# Tuning a nanobody against a Hyphomicrobiales lysozyme

The surface this nanobody covers is mostly helical, with a few loop residues filling out the patch. It mixes several arginines with small polar side chains and some hydrophobic ones. The target is a lysozyme from Hyphomicrobiales, and the sequence shown may be just one domain of the protein.

Target sequence: MRKCLAAPDAVPDKPYVAFLSLSYNIGTGAFCGSTVARRANAGDFRGACNAIPMWNRAGGQVVPGLINRRADEQRLCLEGTR

Starting nanobody (VHH): QVQLVETGGGLVQPGGSLKLSCAASGSIVRFYLMGWYRQAPGKQRELVATMSDGSVIDSEDSVKGRFTISRDNAKNTVYLQMNSLKPEDTAVYYCNAISSDPGGTEYWGQGTQVTVSS

Computed backbone of the complex, before any changes:
Amino acid sequence: MRKCLAAPDAVPDKPYVAFLSLSYNIGTGAFCGSTVARRANAGDFRGACNAIPMWNRAGGQVVPGLINRRADEQRLCLEGTR
Amino acid sequence: QVQLVETGGGLVQPGGSLKLSCAASGSIVRFYLMGWYRQAPGKQRELVATMSDGSVIDSEDSVKGRFTISRDNAKNTVYLQMNSLKPEDTAVYYCNAISSDPGGTEYWGQGTQVTVSS
Repeated sequence: MRKCLAAPDAVPDKPYVAFLSLSYNIGTGAFCGSTVARRANAGDFRGACNAIPMWNRAGGQVVPGLINRRADEQRLCLEGTR
Repeated sequence: QVQLVETGGGLVQPGGSLKLSCAASGSIVRFYLMGWYRQAPGKQRELVATMSDGSVIDSEDSVKGRFTISRDNAKNTVYLQMNSLKPEDTAVYYCNAISSDPGGTEYWGQGTQVTVSS
């Protein structure tokens, strides 16, 4: 996950934990190519948090468990932007 | 090529209302996120509101209760109803959209000026 971030030590703690949780679940390669990583690297952590829910599919299907996990990750992430 | 086109900006008195529209043209791309950002002179671009295809995801605290985001998914169009406008709402308002693929392509409109002045 840190390899995908231009300035990993500048990421606030709660967004960092949320990004780590997402990256663990979807894989580092997918995280590197994600809107989450792109917005984080542009310094838009709030926008990065709001892109987390896009990752709600497995095998081409929306998975309710992923919806719930993404919502928890997003909530934690947003807490760290305010 | 996908183009986002904003309309509805203009000059309005404090307390007034405007409705912004942003339509995607030239594509069959499906969007997960659509939303509005704004940039006042000398300031960084900031989020106003963003929504998924089914619900509002986030909005700036200073606009809550005054601005309402909505969208028409069949038309690939997002709206911003702005009520009780204040001089501090003066900015260029940009449409933003992200395609539904998880790696999502990000699109921006050209912006529309909103000026709130007596």

All structures and effects on binding here are computed, so treat them as plausible guesses rather than measurements. Residues are numbered sequentially along each chain, without an antibody numbering scheme. Each variant is built on the baseline, the best design so far, and compared with it. The first baseline is the starting nanobody, which has no reliably predicted position on the target.

## 1. S52F/S55R

After S52F/S55R, the binder is predicted to hold the target more tightly than the baseline does. A defined complex emerges, with the binder's F52, in CDR2, resting on target P53 and M54. Binder R55 finds no lasting partner.

An aromatic ring can cover proline and methionine far better than a serine can, so F52 is the likelier contributor, though the two substitutions are not tested apart. Both carry forward.

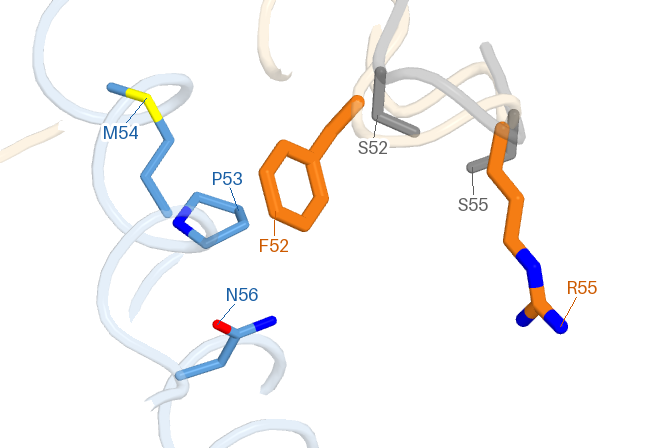
S52F/S55R beside target P53, M54 and N56, with old side chains in gray, new ones in orange and target residues in blue. Only one of the repeated predictions is pictured each time, with dashes for its possible hydrogen bonds; the discussion ignores those that don't recur across predictions.

## 2. L33E/P102V

The modelled interface after L33E/P102V is much less stable. In the baseline, the binder's L33 (CDR1) lies against target A51 and M54, and its P102 (CDR3) against target W55. The variant has no dependable placement.

Glutamate would bring a charge to a hydrophobic spot, and losing proline could loosen CDR3. Either might be responsible, and neither is kept.

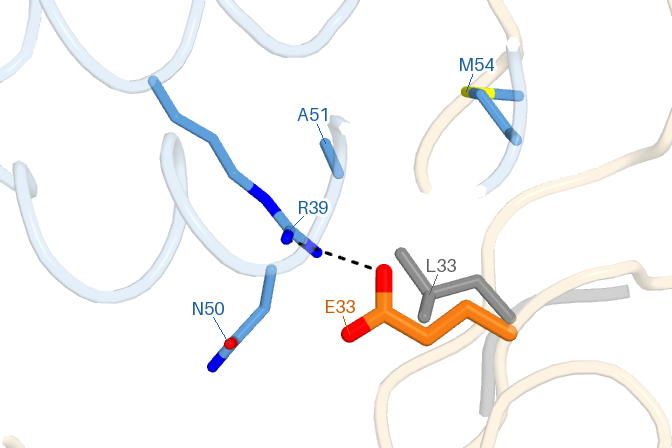
L33E with target R39, N50, A51 and M54.

## 3. I28S/I98L/S100R

I28S/I98L/S100R makes for a better predicted binder. Binder position 28 has no regular contact before or after, and L98 in CDR3 covers target T35 and M54 as isoleucine did. Binder S100 only grazed target M54, whereas R100 reaches target R57 and lies against it despite their shared positive charge.

Elsewhere, binder L33 leaves target A51, binder L47 leaves target R46, and binder N96 loses a hydrogen bond to target R39. These contacts do not readily explain the gain. All three substitutions join the baseline.

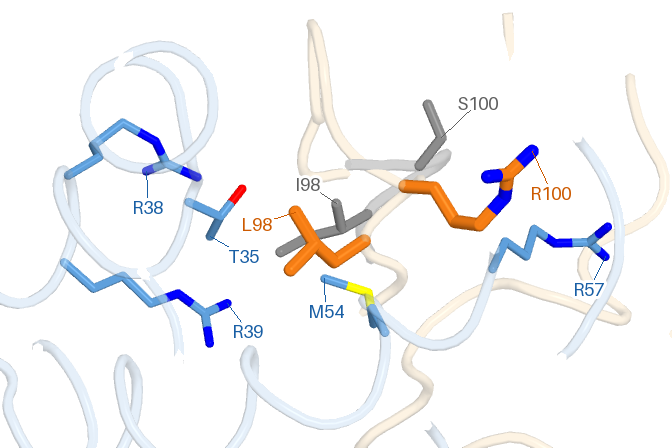
I98L and S100R with target T35, R38, R39, M54 and R57.

## 4. R55E/S59N/G104L

With R55E/S59N/G104L, the computed hold on the target is far looser, and no trustworthy complex remains. In the baseline, binder R55 brushes target P53 and I67, binder S59 makes a backbone hydrogen bond to target R46, and binder G104 skims target T35 and R38.

Leucine might crowd the space that glycine occupies, but the charge reversal and the asparagine are suspects too. The baseline stays.

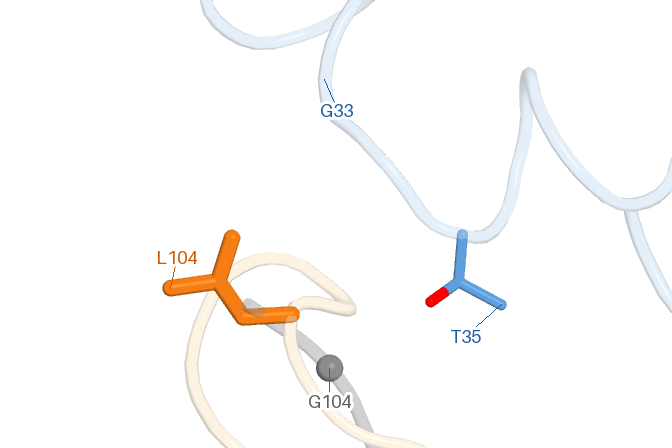
G104L with target G33 and T35.

## 5. D58E/R100E/D101R

The interface after D58E/R100E/D101R is expected to be much less stable. In CDR2, binder E58 keeps the aspartate's salt bridge to target R46 and hydrogen bond to target N50. Binder I57 gains packing on target Q74, while binder S59 loses its bond to R46.

CDR3 changes more. Binder D101 sat against target S34, T35 and W55, hydrogen bonding to the side chain and backbone of T35. R101 makes no consistent contact, and binder E100 takes over that site, leaving target R57. Similar contacts from a neighboring position may not be equivalent, although three changes obscure the cause. None is kept.

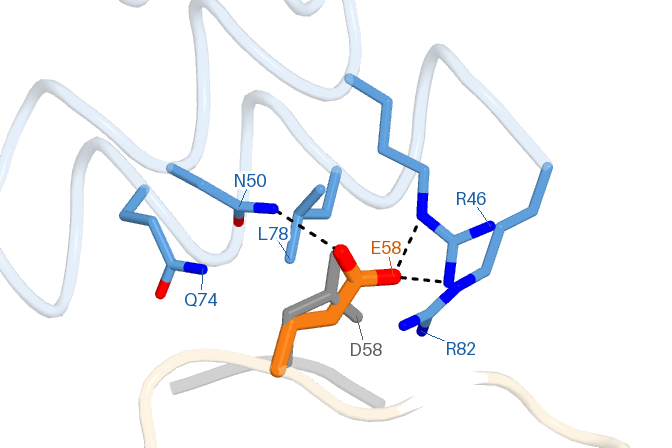
D58E with target R46, N50, Q74, L78 and R82.

## 6. L33N/S99Y/R100Q

L33N/S99Y/R100Q gives a far worse predicted binder, with no clear placement on the target. The substitutions put a polar amide where binder L33 met target M54, and a large ring where binder S99 just touched the same methionine. They also replace the binder arginine lying against target R57.

Disturbing the fit around M54 from two sides is one possible explanation. The baseline is unchanged.

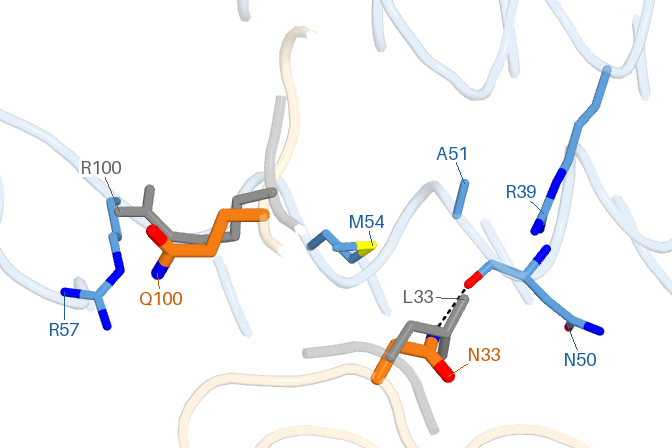
R100Q and L33N with target R39, N50, A51, M54 and R57.

## 7. F52L/S59N/G104S

After F52L/S59N/G104S, the binder is predicted to grip much more loosely. Yet binder L52 still covers target P53 and M54, and binder N59 keeps the backbone bond to target R46. Binder S104 adds a hydrogen bond to target T35, and binder R100 adds one to the backbone of M54.

The contacts do not explain the drop. Leucine may cover less than phenylalanine, or CDR3 may need glycine's flexibility. The variant is set aside.

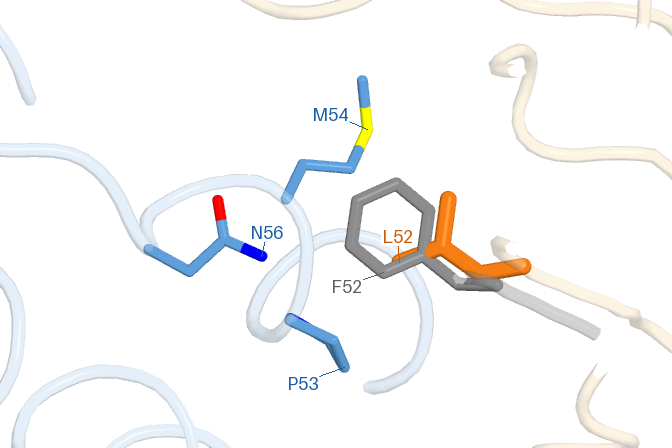
F52L with target P53, M54 and N56.

## 8. L98I/R100S/D101Y

The computed interface after L98I/R100S/D101Y is far less stable. Binder I98 retains target T35 but loses M54, and binder S100 gives up target R57 for a faint touch on M54. Binder Y101 keeps none of the aspartate's packing or hydrogen bonds.

Two substitutions undo part of variant 3 while the third vacates the site around target T35. The combined thinning of CDR3 contacts probably explains the result. The baseline stands.

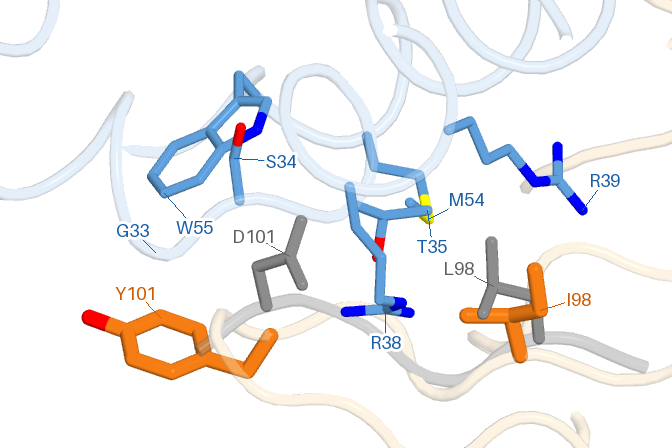
D101Y and L98I with target G33, S34, T35, R38, R39, M54 and W55.

## 9. D101L

D101L alone makes for a much worse predicted binder. The binder's leucine still touches target W55 and makes a backbone hydrogen bond to target T35, but it leaves target S34, and its side chain cannot hydrogen bond. Binder D53 gains a hydrogen bond to target N56 and binder L98 reaches target R39, while binder T50 loses target N50.

Leucine branches like aspartate, so in this background the carboxylate's polar contacts appear to matter more than its outline. D101 stays.

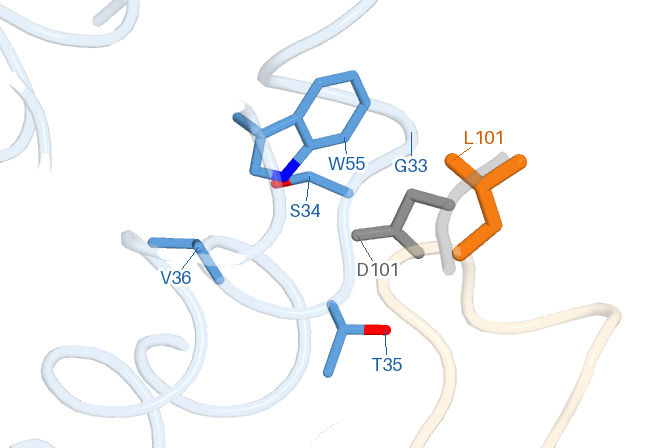
D101L with target G33, S34, T35, V36 and W55.

## 10. R55T/L98A/D101R

With R55T/L98A/D101R, the binder is expected to hold on about as tightly as the baseline. Binder T55 loses the arginine's faint contacts, A98 only skims target T35, R39 and M54, and R101 just brushes target G33. Binder D58 also leaves target L78.

However, the three contacts lost in variant 3 return: binder L33, L47 and N96 again meet target A51, R46 and R39, respectively. A slightly different seating may compensate for losing D101, whose value would then depend on its surroundings. With no gain, the baseline is retained.

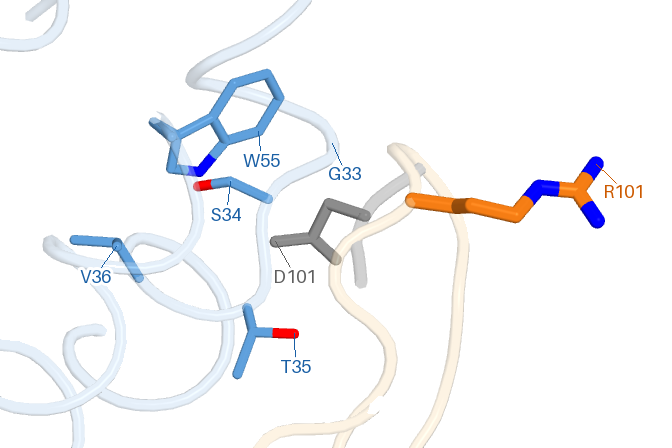
D101R with target G33, S34, T35, V36 and W55.

## 11. I57L/D58V/D101F

The predicted interface after I57L/D58V/D101F is much less stable, and no convincing complex forms. In the baseline, binder I57 rests on target N50 and makes a backbone hydrogen bond to target Q74.

Leucine is a modest change there, but the other two substitutions remove the carboxylates facing target R46 and T35. Losing polar attachments in both CDR2 and CDR3 is a plausible cause. Nothing carries forward.

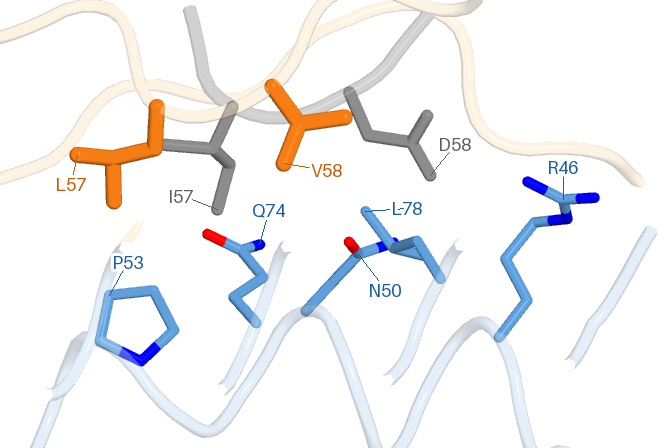
D58V and I57L with target R46, N50, P53, Q74 and L78.

## 12. T50N/R100W

T50N/R100W yields a far worse binder in the prediction. The binder's T50 was packed against the target's N50, which its replacement hardly reaches. Binder W100 leaves target R57 and spreads over target S34, T35, M54 and W55.

Binder D101 meanwhile loses S34 and its bond to the T35 backbone, and binder D58 loses target L78. The bulky tryptophan may be competing with D101 for its site, though T50N could also contribute. Both are dropped.

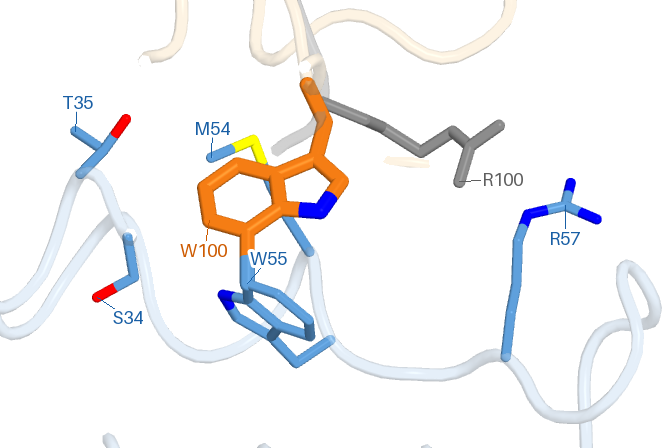
R100W with target S34, T35, M54, W55 and R57.

## 13. D58K

After D58K, the modelled hold is far looser, and the binder has no reliable position. Binder D58 forms a salt bridge with target R46, hydrogen bonds to target N50, and packs against N50 and L78.

Lysine is longer, cannot accept that hydrogen bond, and would face R46 with a like charge. This single substitution suggests that the site depends on a short acidic side chain. D58 stays.

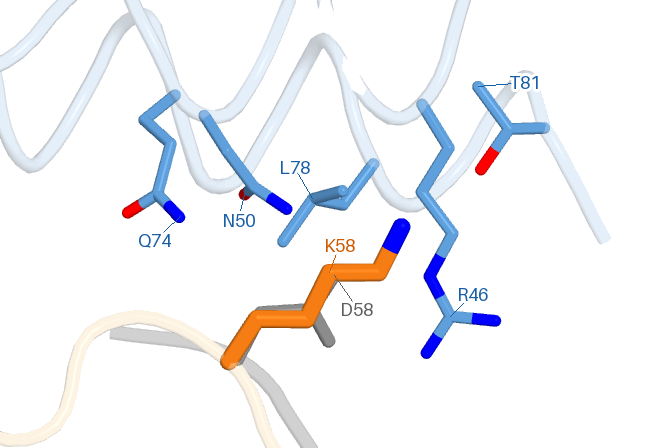
D58K laid onto the earlier design's pose, with target R46, N50, Q74, L78 and T81.

## 14. L33Y/I57Y/L98D

The interface after L33Y/I57Y/L98D is computed to be much less stable, with no credible placement. Tyrosines replace binder L33, which lay on target M54, and binder I57, which lay on target N50. Aspartate replaces binder L98 against target T35 and M54.

The rings may be too bulky, and a carboxylate is a poor match for methionine, but these effects cannot be separated. The baseline remains.

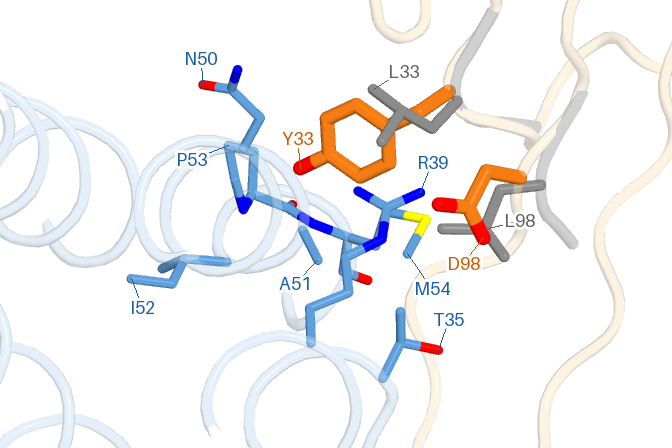
L33Y and L98D laid onto the earlier design's pose, with target T35, R39, N50, A51, I52, P53 and M54.

## 15. E106D

E106D makes for a better predicted binder. This CDR3 position forms a salt bridge with target R39 both before and after, and binder G104 now adds a backbone hydrogen bond to target R38.

Aspartate offers the same charge on a side chain one carbon shorter, which may draw the loop close enough for the extra bond. E106D enters the baseline.

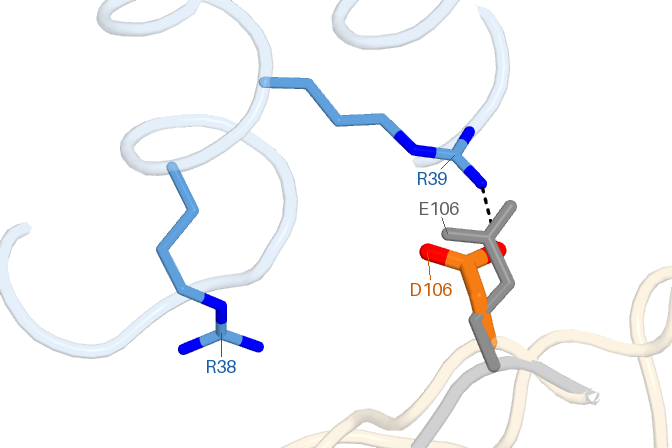
E106D with target R38 and R39.

## 16. D101G

With D101G, the binder is predicted to hold on much more loosely. In the current baseline, binder D101 packs against target S34, T35 and W55 and hydrogen bonds to the last two. Glycine keeps no stable contact.

Removing the side chain, with no other substitution to compensate, probably costs both those bonds and some loop rigidity. D101 is retained.

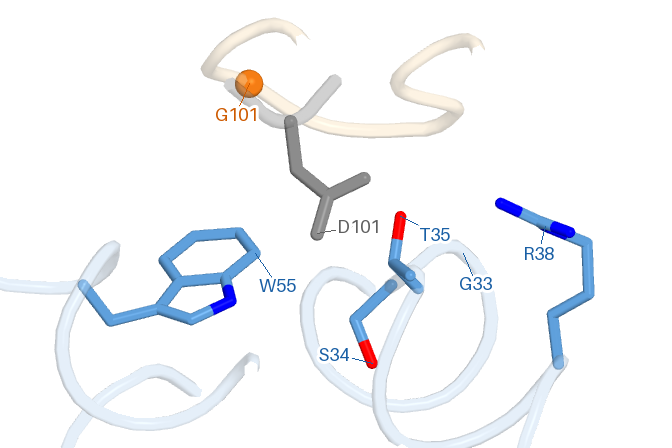
D101G with target G33, S34, T35, R38 and W55.

## 17. S59R/L98V

The modelled interface after S59R/L98V is less stable. Binder R59 only grazes target R46, losing the backbone hydrogen bond and bringing a like charge nearby. Binder V98 keeps target T35 but no longer reaches M54, and binder R100 comes off target M54 and R57.

In exchange, binder L33 regains target A51, binder N96 bonds to target R39, and binder D101 touches M54. These gains apparently fall short, and either substitution could be behind the loss. Neither is kept.

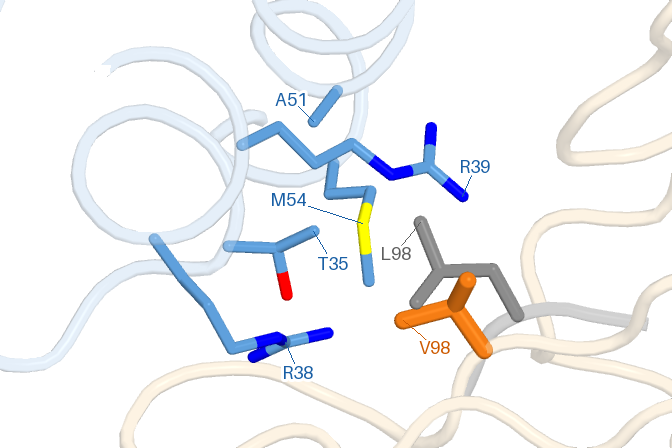
L98V with target T35, R38, R39, A51 and M54.

## What this surface asks of a binder

The best design is variant 15, carrying I28S/S52F/S55R/I98L/S100R/E106D. It is predicted to bind far better than the starting nanobody, with a confidently modelled interface.

Final sequence: QVQLVETGGGLVQPGGSLKLSCAASGSSVRFYLMGWYRQAPGKQRELVATMFDGRVIDSEDSVKGRFTISRDNAKNTVYLQMNSLKPEDTAVYYCNALSRDPGGTDYWGQGTQVTVSS

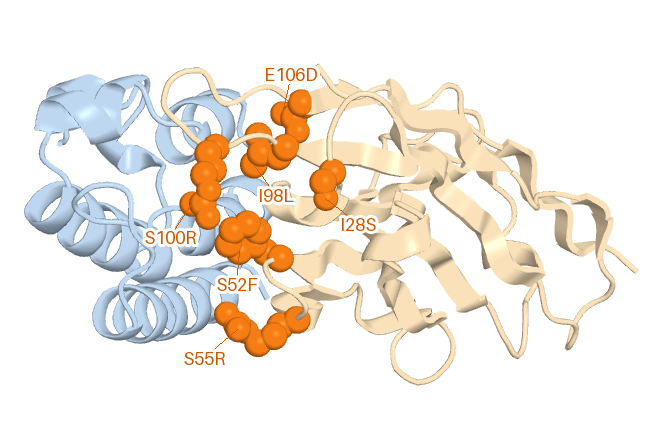
The whole final complex, with the target in pale blue, the binder in pale orange and side chains that differ from the start as orange spheres.

The predictions favor acidic side chains facing the target's arginines. Binder D58 and framework E60 pair with target R46, and binder D106 pairs with target R39. Single substitutions support aspartate over lysine at 58 and over glutamate at 106. Backbone hydrogen bonds from binder I57, S59 and G104 to target Q74, R46 and R38, respectively, add to this polar network.

They also favor hydrophobic cover for target M54, supplied by binder L33, F52 and L98, with F52 extending onto target P53. Binder L47 and T50 add packing on target R46 and N50. Binder R100 lies along target M54 and R57 and hydrogen bonds to N56 and the M54 backbone, so a nearby like charge can be tolerated. The evidence for these choices is less direct, because none is tested alone.

At target S34, T35 and W55, the predictions prefer a small, hydrogen-bonding aspartate at binder position 101. Leucine and glycine each do much worse on their own, and arginine breaks even only alongside R55T/L98A.

The clearest things to avoid are a positive charge at binder position 58 and an uncompensated loss of D101. More tentatively, the predictions disfavor polar or bulky replacements for binder L33, a charge at 98, tryptophan at 100 and a side chain at 104.